# Single edits to a nanobody directed at a DUF448 protein

The starting design was a 116-residue nanobody, modelled against a DUF448 domain-containing protein from *Brevibacterium paucivorans*.

Target sequence: MCVGCRKVEPTSKLSRFVSVQGSLTADTQRTLPGRGMWIHPTQACWKTARKKNAFARALRVRNLEVPDLPITESS

Starting nanobody: QVQLVESGGGLVQPGGRLRLSCAASGFSLRNAYVQWYRQSPGTERELVAAIWVAIGLADYGDSVKGRFTISRDNAKTTVYLEMNSLKPEDTATYYCSARSMGRRYWGRGTQVTVSS

Numbering runs sequentially along each chain rather than by an antibody scheme. All structures and changes in binding described here were computed, and none was measured.

The nanobody sat with CDR2 against a largely nonpolar surface, its W52 lying on target F17, L24, T25, A26, W46 and P67. Binder I55 and L57 extended this contact toward target P41, while binder Y33, L47 and D59 lined the target loop from P67 to I71. CDR3 reached target E65 through R99. This design served as the first running best.

## 1. L57Y

Binder L57, in CDR2, rested against target P41, T42, Q43 and W46. The model predicted impaired binding for L57Y. Tyrosine touched the same residues, but the surrounding contacts rearranged, and the backbone hydrogen bond from binder A58 to target Q43 was lost. The larger ring may have displaced the loop. Leucine was retained.

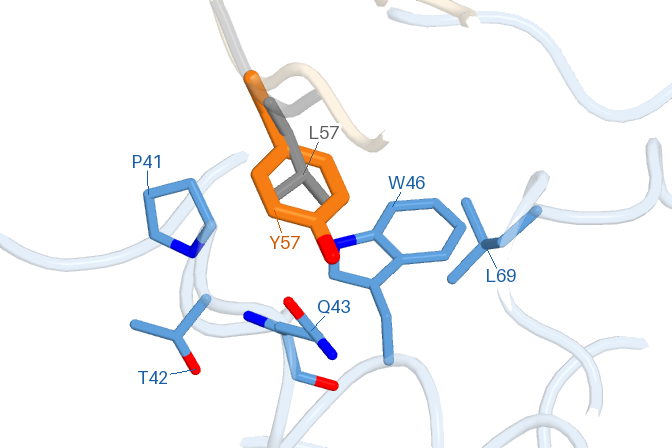
L57Y beside target P41, T42, Q43, W46 and L69, with the old side chain gray, the new one orange and the target's residues blue. The close-ups each come from a single predicted structure, whose polar contacts are dashed; the text goes by what most predictions agree on, which may be fewer bonds.

## 2. R104H

Binder R104, in CDR3, had no persistent contact with the target. Modelling suggested that, upon R104H, the binder retained its affinity. Histidine made no lasting contact either, so the position appeared to contribute little in this design. The edit was not adopted.

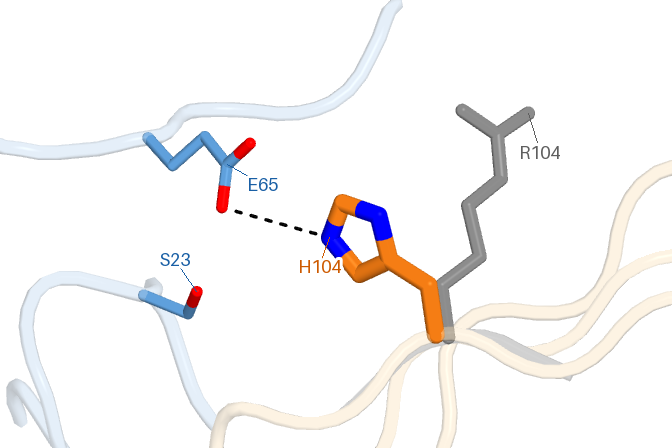
R104H with target S23 and E65.

## 3. G102D

Binder G102, in CDR3, only grazed target V20, Q21, S23 and T25. By prediction, the G102D mutant may well bind less tightly than the running best. Aspartate settled against target Q21, but it plausibly crowded a close approach or restricted a backbone that needed glycine's freedom. Glycine stayed.

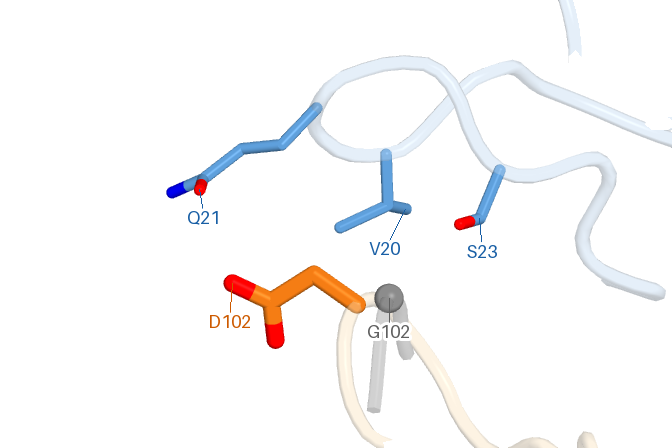
G102D near target V20, Q21 and S23.

## 4. R99H

Binder R99, in CDR3, lay against target E65 and P67 and formed a salt bridge with E65. Model output for R99H indicated essentially unaltered binding. Histidine merely brushed E65, which suggested that the salt bridge from this position brought little net benefit. The running best was unchanged.

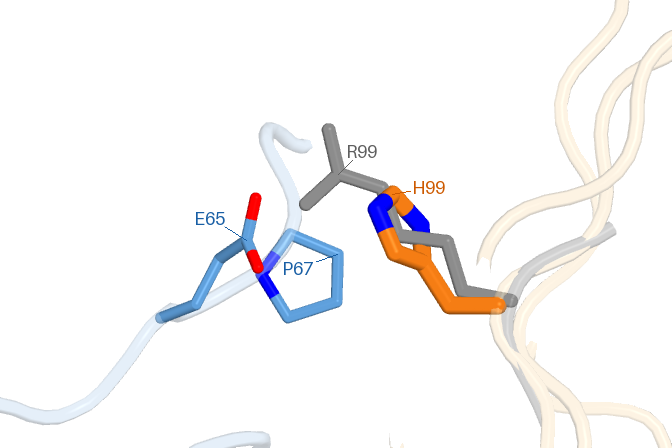
R99H with target E65 and P67.

## 5. I55V

Binder I55, in CDR2, contacted target F17 and P41. Upon I55V, the modelled binder kept about the same affinity. The shorter valine still reached P41 but not F17, a loss that seemed tolerable with binder W52 also covering F17. Isoleucine remained.

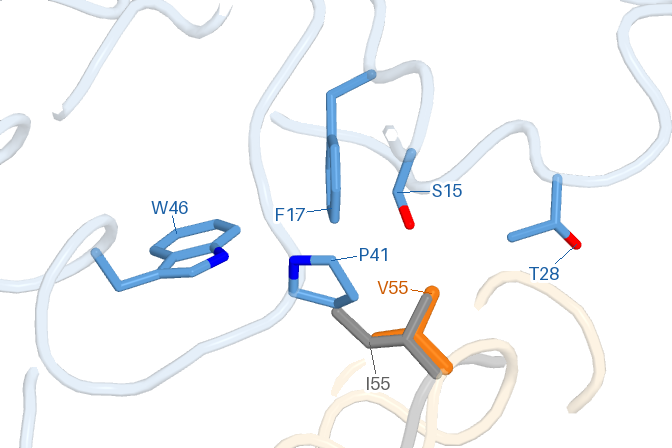
I55V among target S15, F17, T28, P41 and W46.

## 6. L57E

This edit put a charge in place of the binder leucine that lay against target P41, T42, Q43 and W46. The L57E mutant was predicted to bind far less tightly than the running best. No reliable binding arrangement emerged, so its contacts could not be read. Burying a carboxylate against proline and tryptophan would probably be costly, and the edit was discarded.

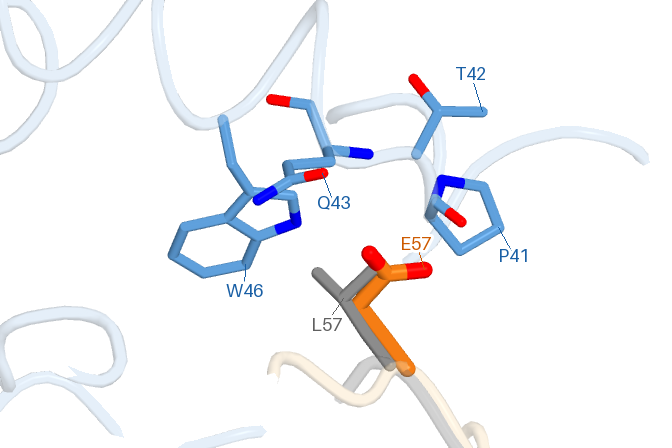
L57E with target P41, T42, Q43 and W46.

## 7. G102P

Proline replaced binder G102, which skimmed target V20, Q21, S23 and T25. The model predicted severely impaired binding for G102P and could not place the nanobody with confidence. Proline locks the backbone and removes its amide hydrogen. Together with G102D, this suggested that the loop needed a small, flexible residue here, and glycine was kept.

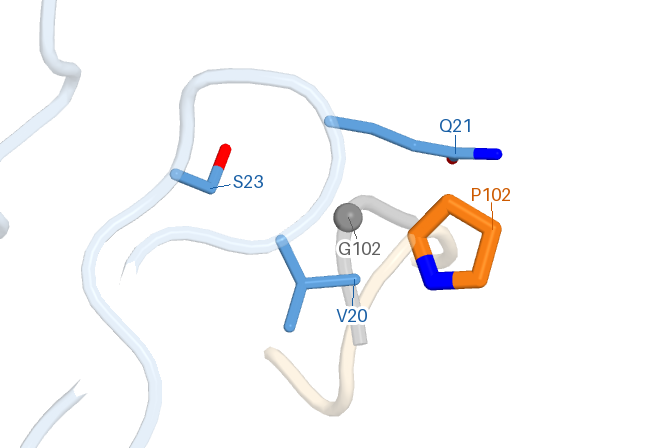
G102P near target V20, Q21 and S23.

## 8. S28T

Binder S28, in CDR1, made no sustained contact with the target. Modelling suggested that affinity was preserved upon S28T. Threonine likewise stayed clear, as would be expected of a conservative change outside the interface. It was not carried forward.

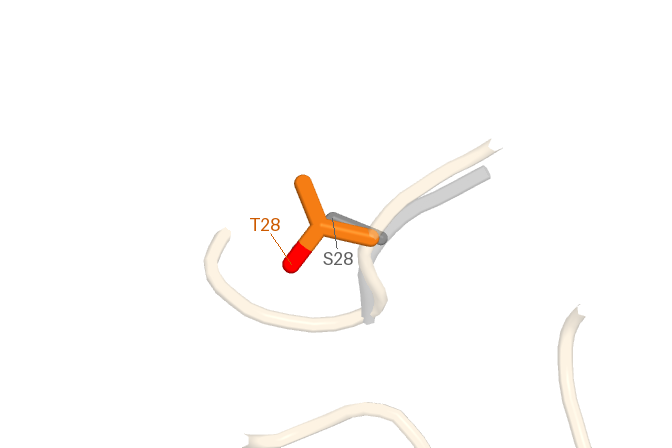
S28T, with no target residue close enough to be drawn.

## 9. R30S

Binder R30, in CDR1, leaned on target Q29. According to the model, the R30S mutant may well bind as tightly as the running best. Serine lost that contact, which was presumably too peripheral to matter much. Arginine stayed.

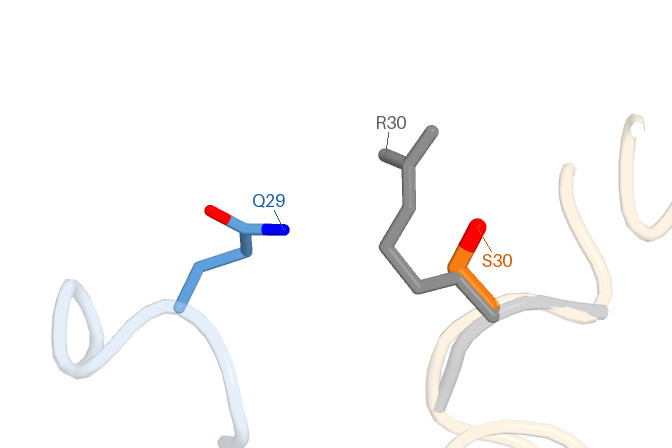
R30S with target Q29.

## 10. R30N

The same binder arginine, still touching target Q29, was exchanged for asparagine. Model output for R30N showed roughly unaltered binding. Like serine, asparagine had no stable partner, supporting the inference that neither length nor charge was needed here. The running best stood.

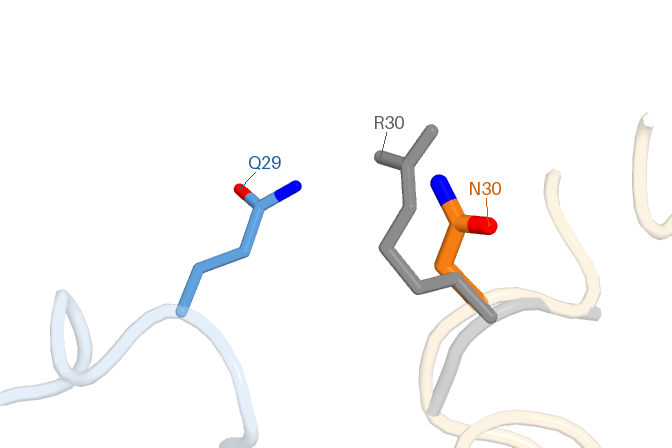
R30N with target Q29.

## 11. R99V

Valine replaced binder R99, which contacted target P67 and paired with target E65. Modelling suggested that, upon R99V, the binder gained affinity. Valine itself only brushed target S23, but binder R104 now formed the salt bridge with E65. Binder N31 also gained a backbone-to-backbone hydrogen bond with target A26, and binder L57 reached target L69.

Removing arginine was not a sufficient explanation, since histidine had brought no predicted gain. The compact, branched valine may have let CDR3 settle with R104 facing the glutamate. This mutant became the running best.

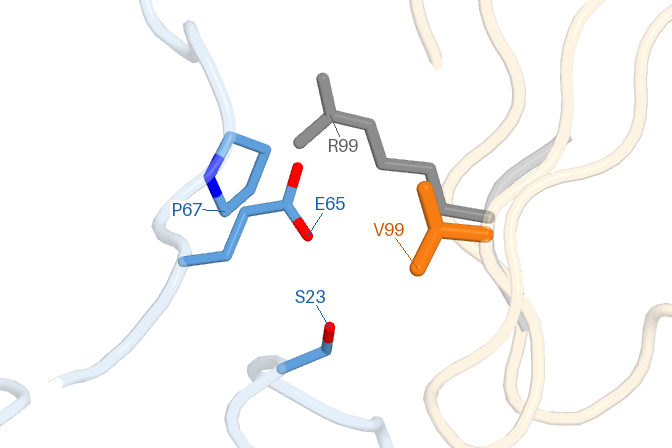
R99V with target S23, E65 and P67.

## 12. W52F

Binder W52, in CDR2, spanned target F17, L24, T25, A26, W46 and P67. The W52F mutant was expected to bind far less tightly than the running best. Phenylalanine kept F17, W46 and P67 but no longer reached the strand from L24 to A26. The backbone-to-backbone bond between binder N31 and target A26 also disappeared, as did the contacts of binder L57 and D59 with target L69. The full indole was apparently needed to fill this surface, and tryptophan was retained.

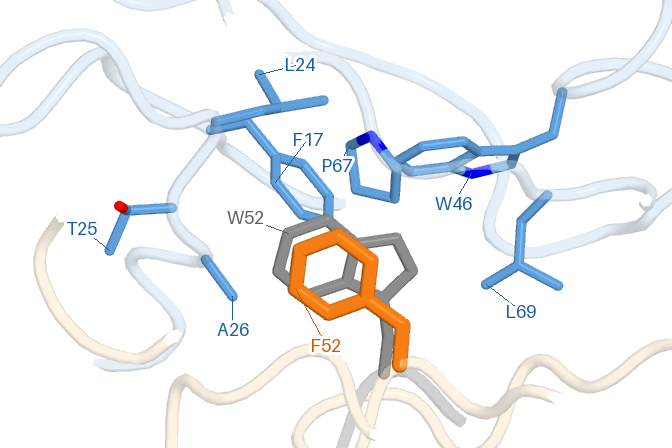
W52F among target F17, L24, T25, A26, W46, P67 and L69.

## 13. L57V

In the running best, binder L57 touched target T42, Q43, W46 and L69. The model predicted impaired binding for L57V. Valine met P41, T42 and W46 but fell short of Q43 and L69, and binder N31 lost its backbone-to-backbone bond with target A26. With larger, charged and smaller replacements all disfavored, the site appeared to suit leucine's size and nonpolar character. Leucine stayed.

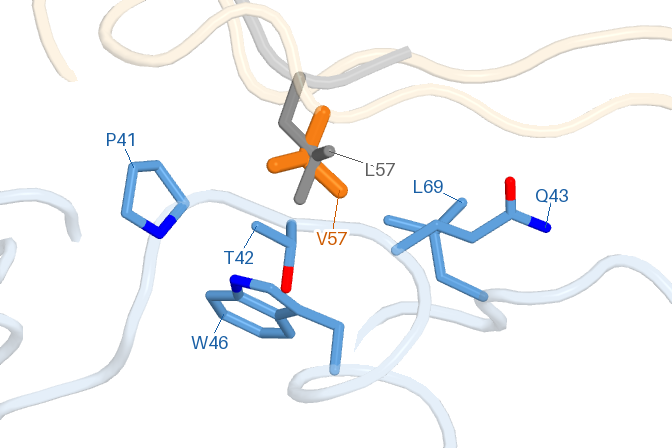
L57V beside target P41, T42, Q43, W46 and L69.

## 14. R104I

Binder R104 had by now taken up the salt bridge with target E65. Modelling suggested that, upon R104I, the binder lost much of its affinity, and no dependable complex was obtained. Isoleucine cannot pair with glutamate. The earlier tolerance of histidine probably reflected a design in which binder R99 still served E65. The edit was rejected.

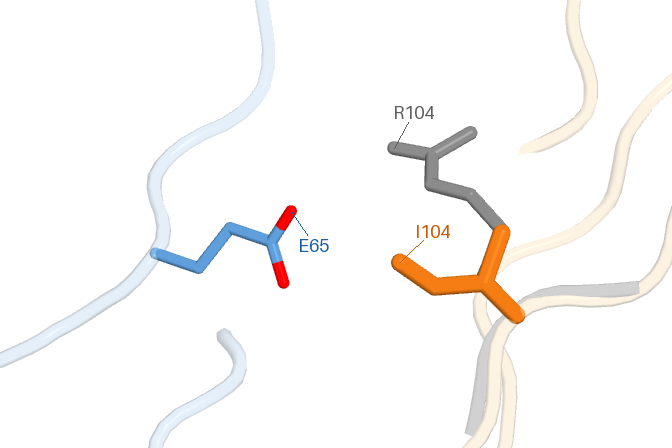
R104I, laid onto the earlier design's pose, with target E65.

## 15. Y33H

Binder Y33, in CDR1, lay on target P67 and L69 and hydrogen-bonded to the backbone of target D68. In the model, the Y33H mutant bound about as tightly as the running best. Histidine preserved the packing without the hydrogen bond, suggesting that the ring mattered more than the hydroxyl. Tyrosine remained.

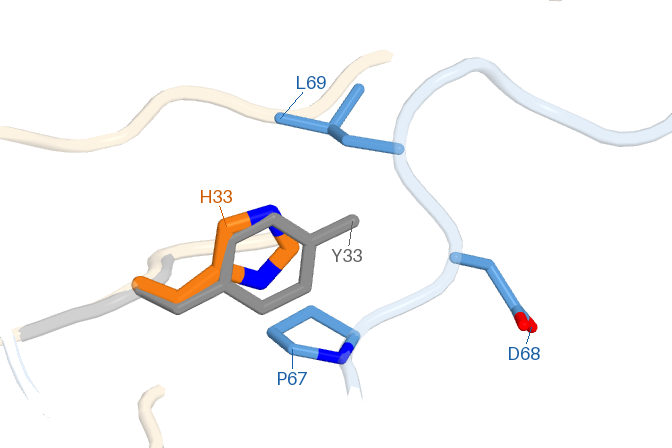
Y33H against target P67, D68 and L69.

## 16. D59L

Binder D59, in CDR2, contacted target Q43, L69, P70 and I71 and hydrogen-bonded to the I71 backbone. Model output for D59L indicated improved binding. Leucine rested on Q43 and P70, and the framework became more involved: binder Y37 hydrogen-bonded to target D68, and binder L47 gained contact with target L69 and P70. In exchange, binder N31 lost its hydrogen bonds to target A26, and binder Y33 left target L69.

Removing a charge from beside a mostly nonpolar loop probably outweighed these losses. D59L joined R99V in the running best.

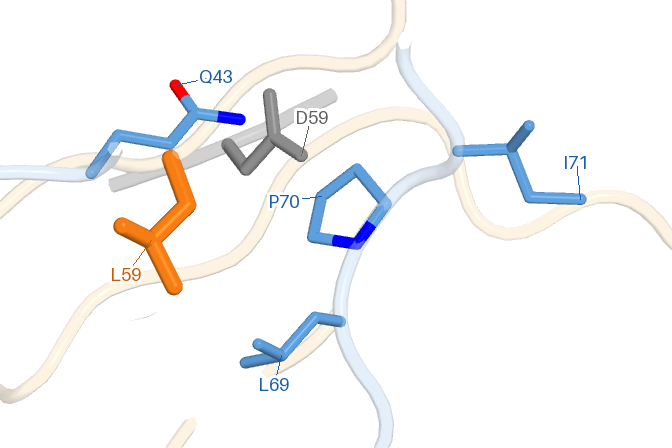
D59L with target Q43, L69, P70 and I71.

## 17. L59Y

The new binder L59 sat against target Q43 and P70. Modelling suggested that, upon L59Y, the binder retained its affinity. Tyrosine added contacts with target L69 and R50, including a hydrogen bond to R50, and binder N31 regained its bonds to target A26. Losses, including the bond between binder Y37 and target D68, may have offset these gains. Either uncharged side chain seemed acceptable, and leucine was kept.

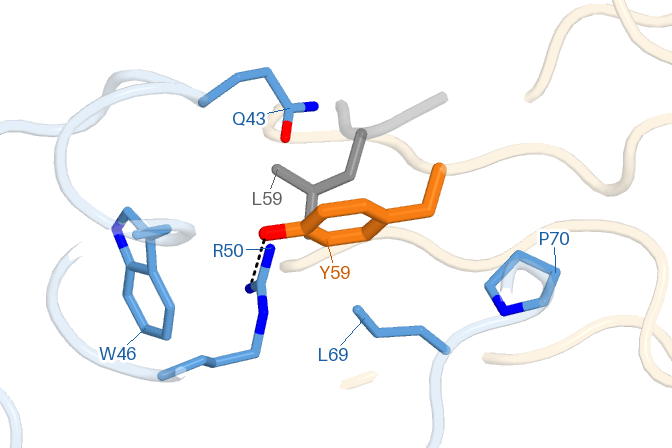
L59Y with target Q43, W46, R50, L69 and P70.

## 18. R104S

Serine replaced binder R104, the salt-bridge partner of target E65. The R104S mutant was predicted to bind far less tightly than the running best. Serine made no lasting target contact, and the backbone hydrogen bond between binder D62 and target I71 was lost, as was the contact of binder N31 with target T25. Since both a small polar residue and a nonpolar one fared poorly in designs carrying V99, arginine's charge and reach were the likely requirement. It was retained.

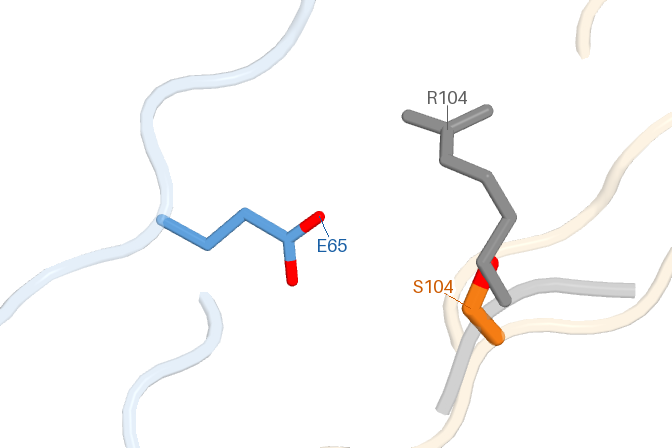
R104S with target E65.

## The final design

The best design overall carried R99V and D59L. It was predicted to bind far better than the starting nanobody, and its interface was modelled with confidence.

Final nanobody: QVQLVESGGGLVQPGGRLRLSCAASGFSLRNAYVQWYRQSPGTERELVAAIWVAIGLALYGDSVKGRFTISRDNAKTTVYLEMNSLKPEDTATYYCSAVSMGRRYWGRGTQVTVSS

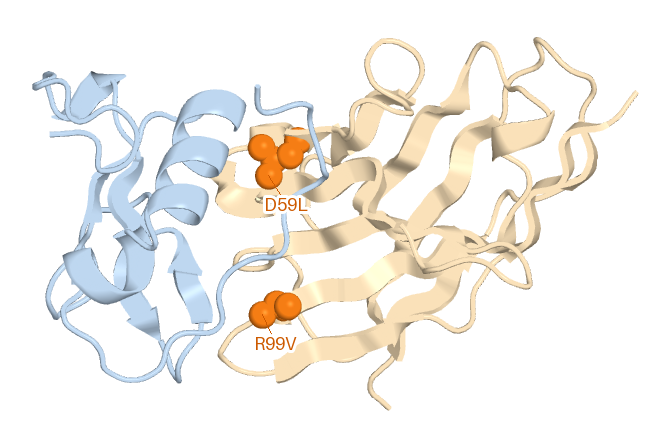
The whole final complex, with the target pale blue, the binder pale orange and the side chains that differ from the start shown as orange spheres.

## What the target asks of a binder

The predictions favored a nonpolar core in CDR2, with tryptophan at binder position 52 covering target F17, L24, W46 and P67, and leucine at 57 against target P41, T42 and W46. At binder position 59, leucine or tyrosine suited target Q43 and P70 better than aspartate. Binder Y33, Y37, L47 and D62 held the target loop from P67 to E73, although of these only position 33 was varied, and it also accepted histidine.

In CDR3, the predictions favored valine at 99, glycine at 102 close to target S23, and arginine at 104 paired with target E65. Binder positions 28, 30 and 55 tolerated the changes tried. The edits to avoid, by prediction, were shrinking the ring at 52, resizing or charging position 57, putting aspartate or proline at 102, and removing R104 once it was the partner of target E65.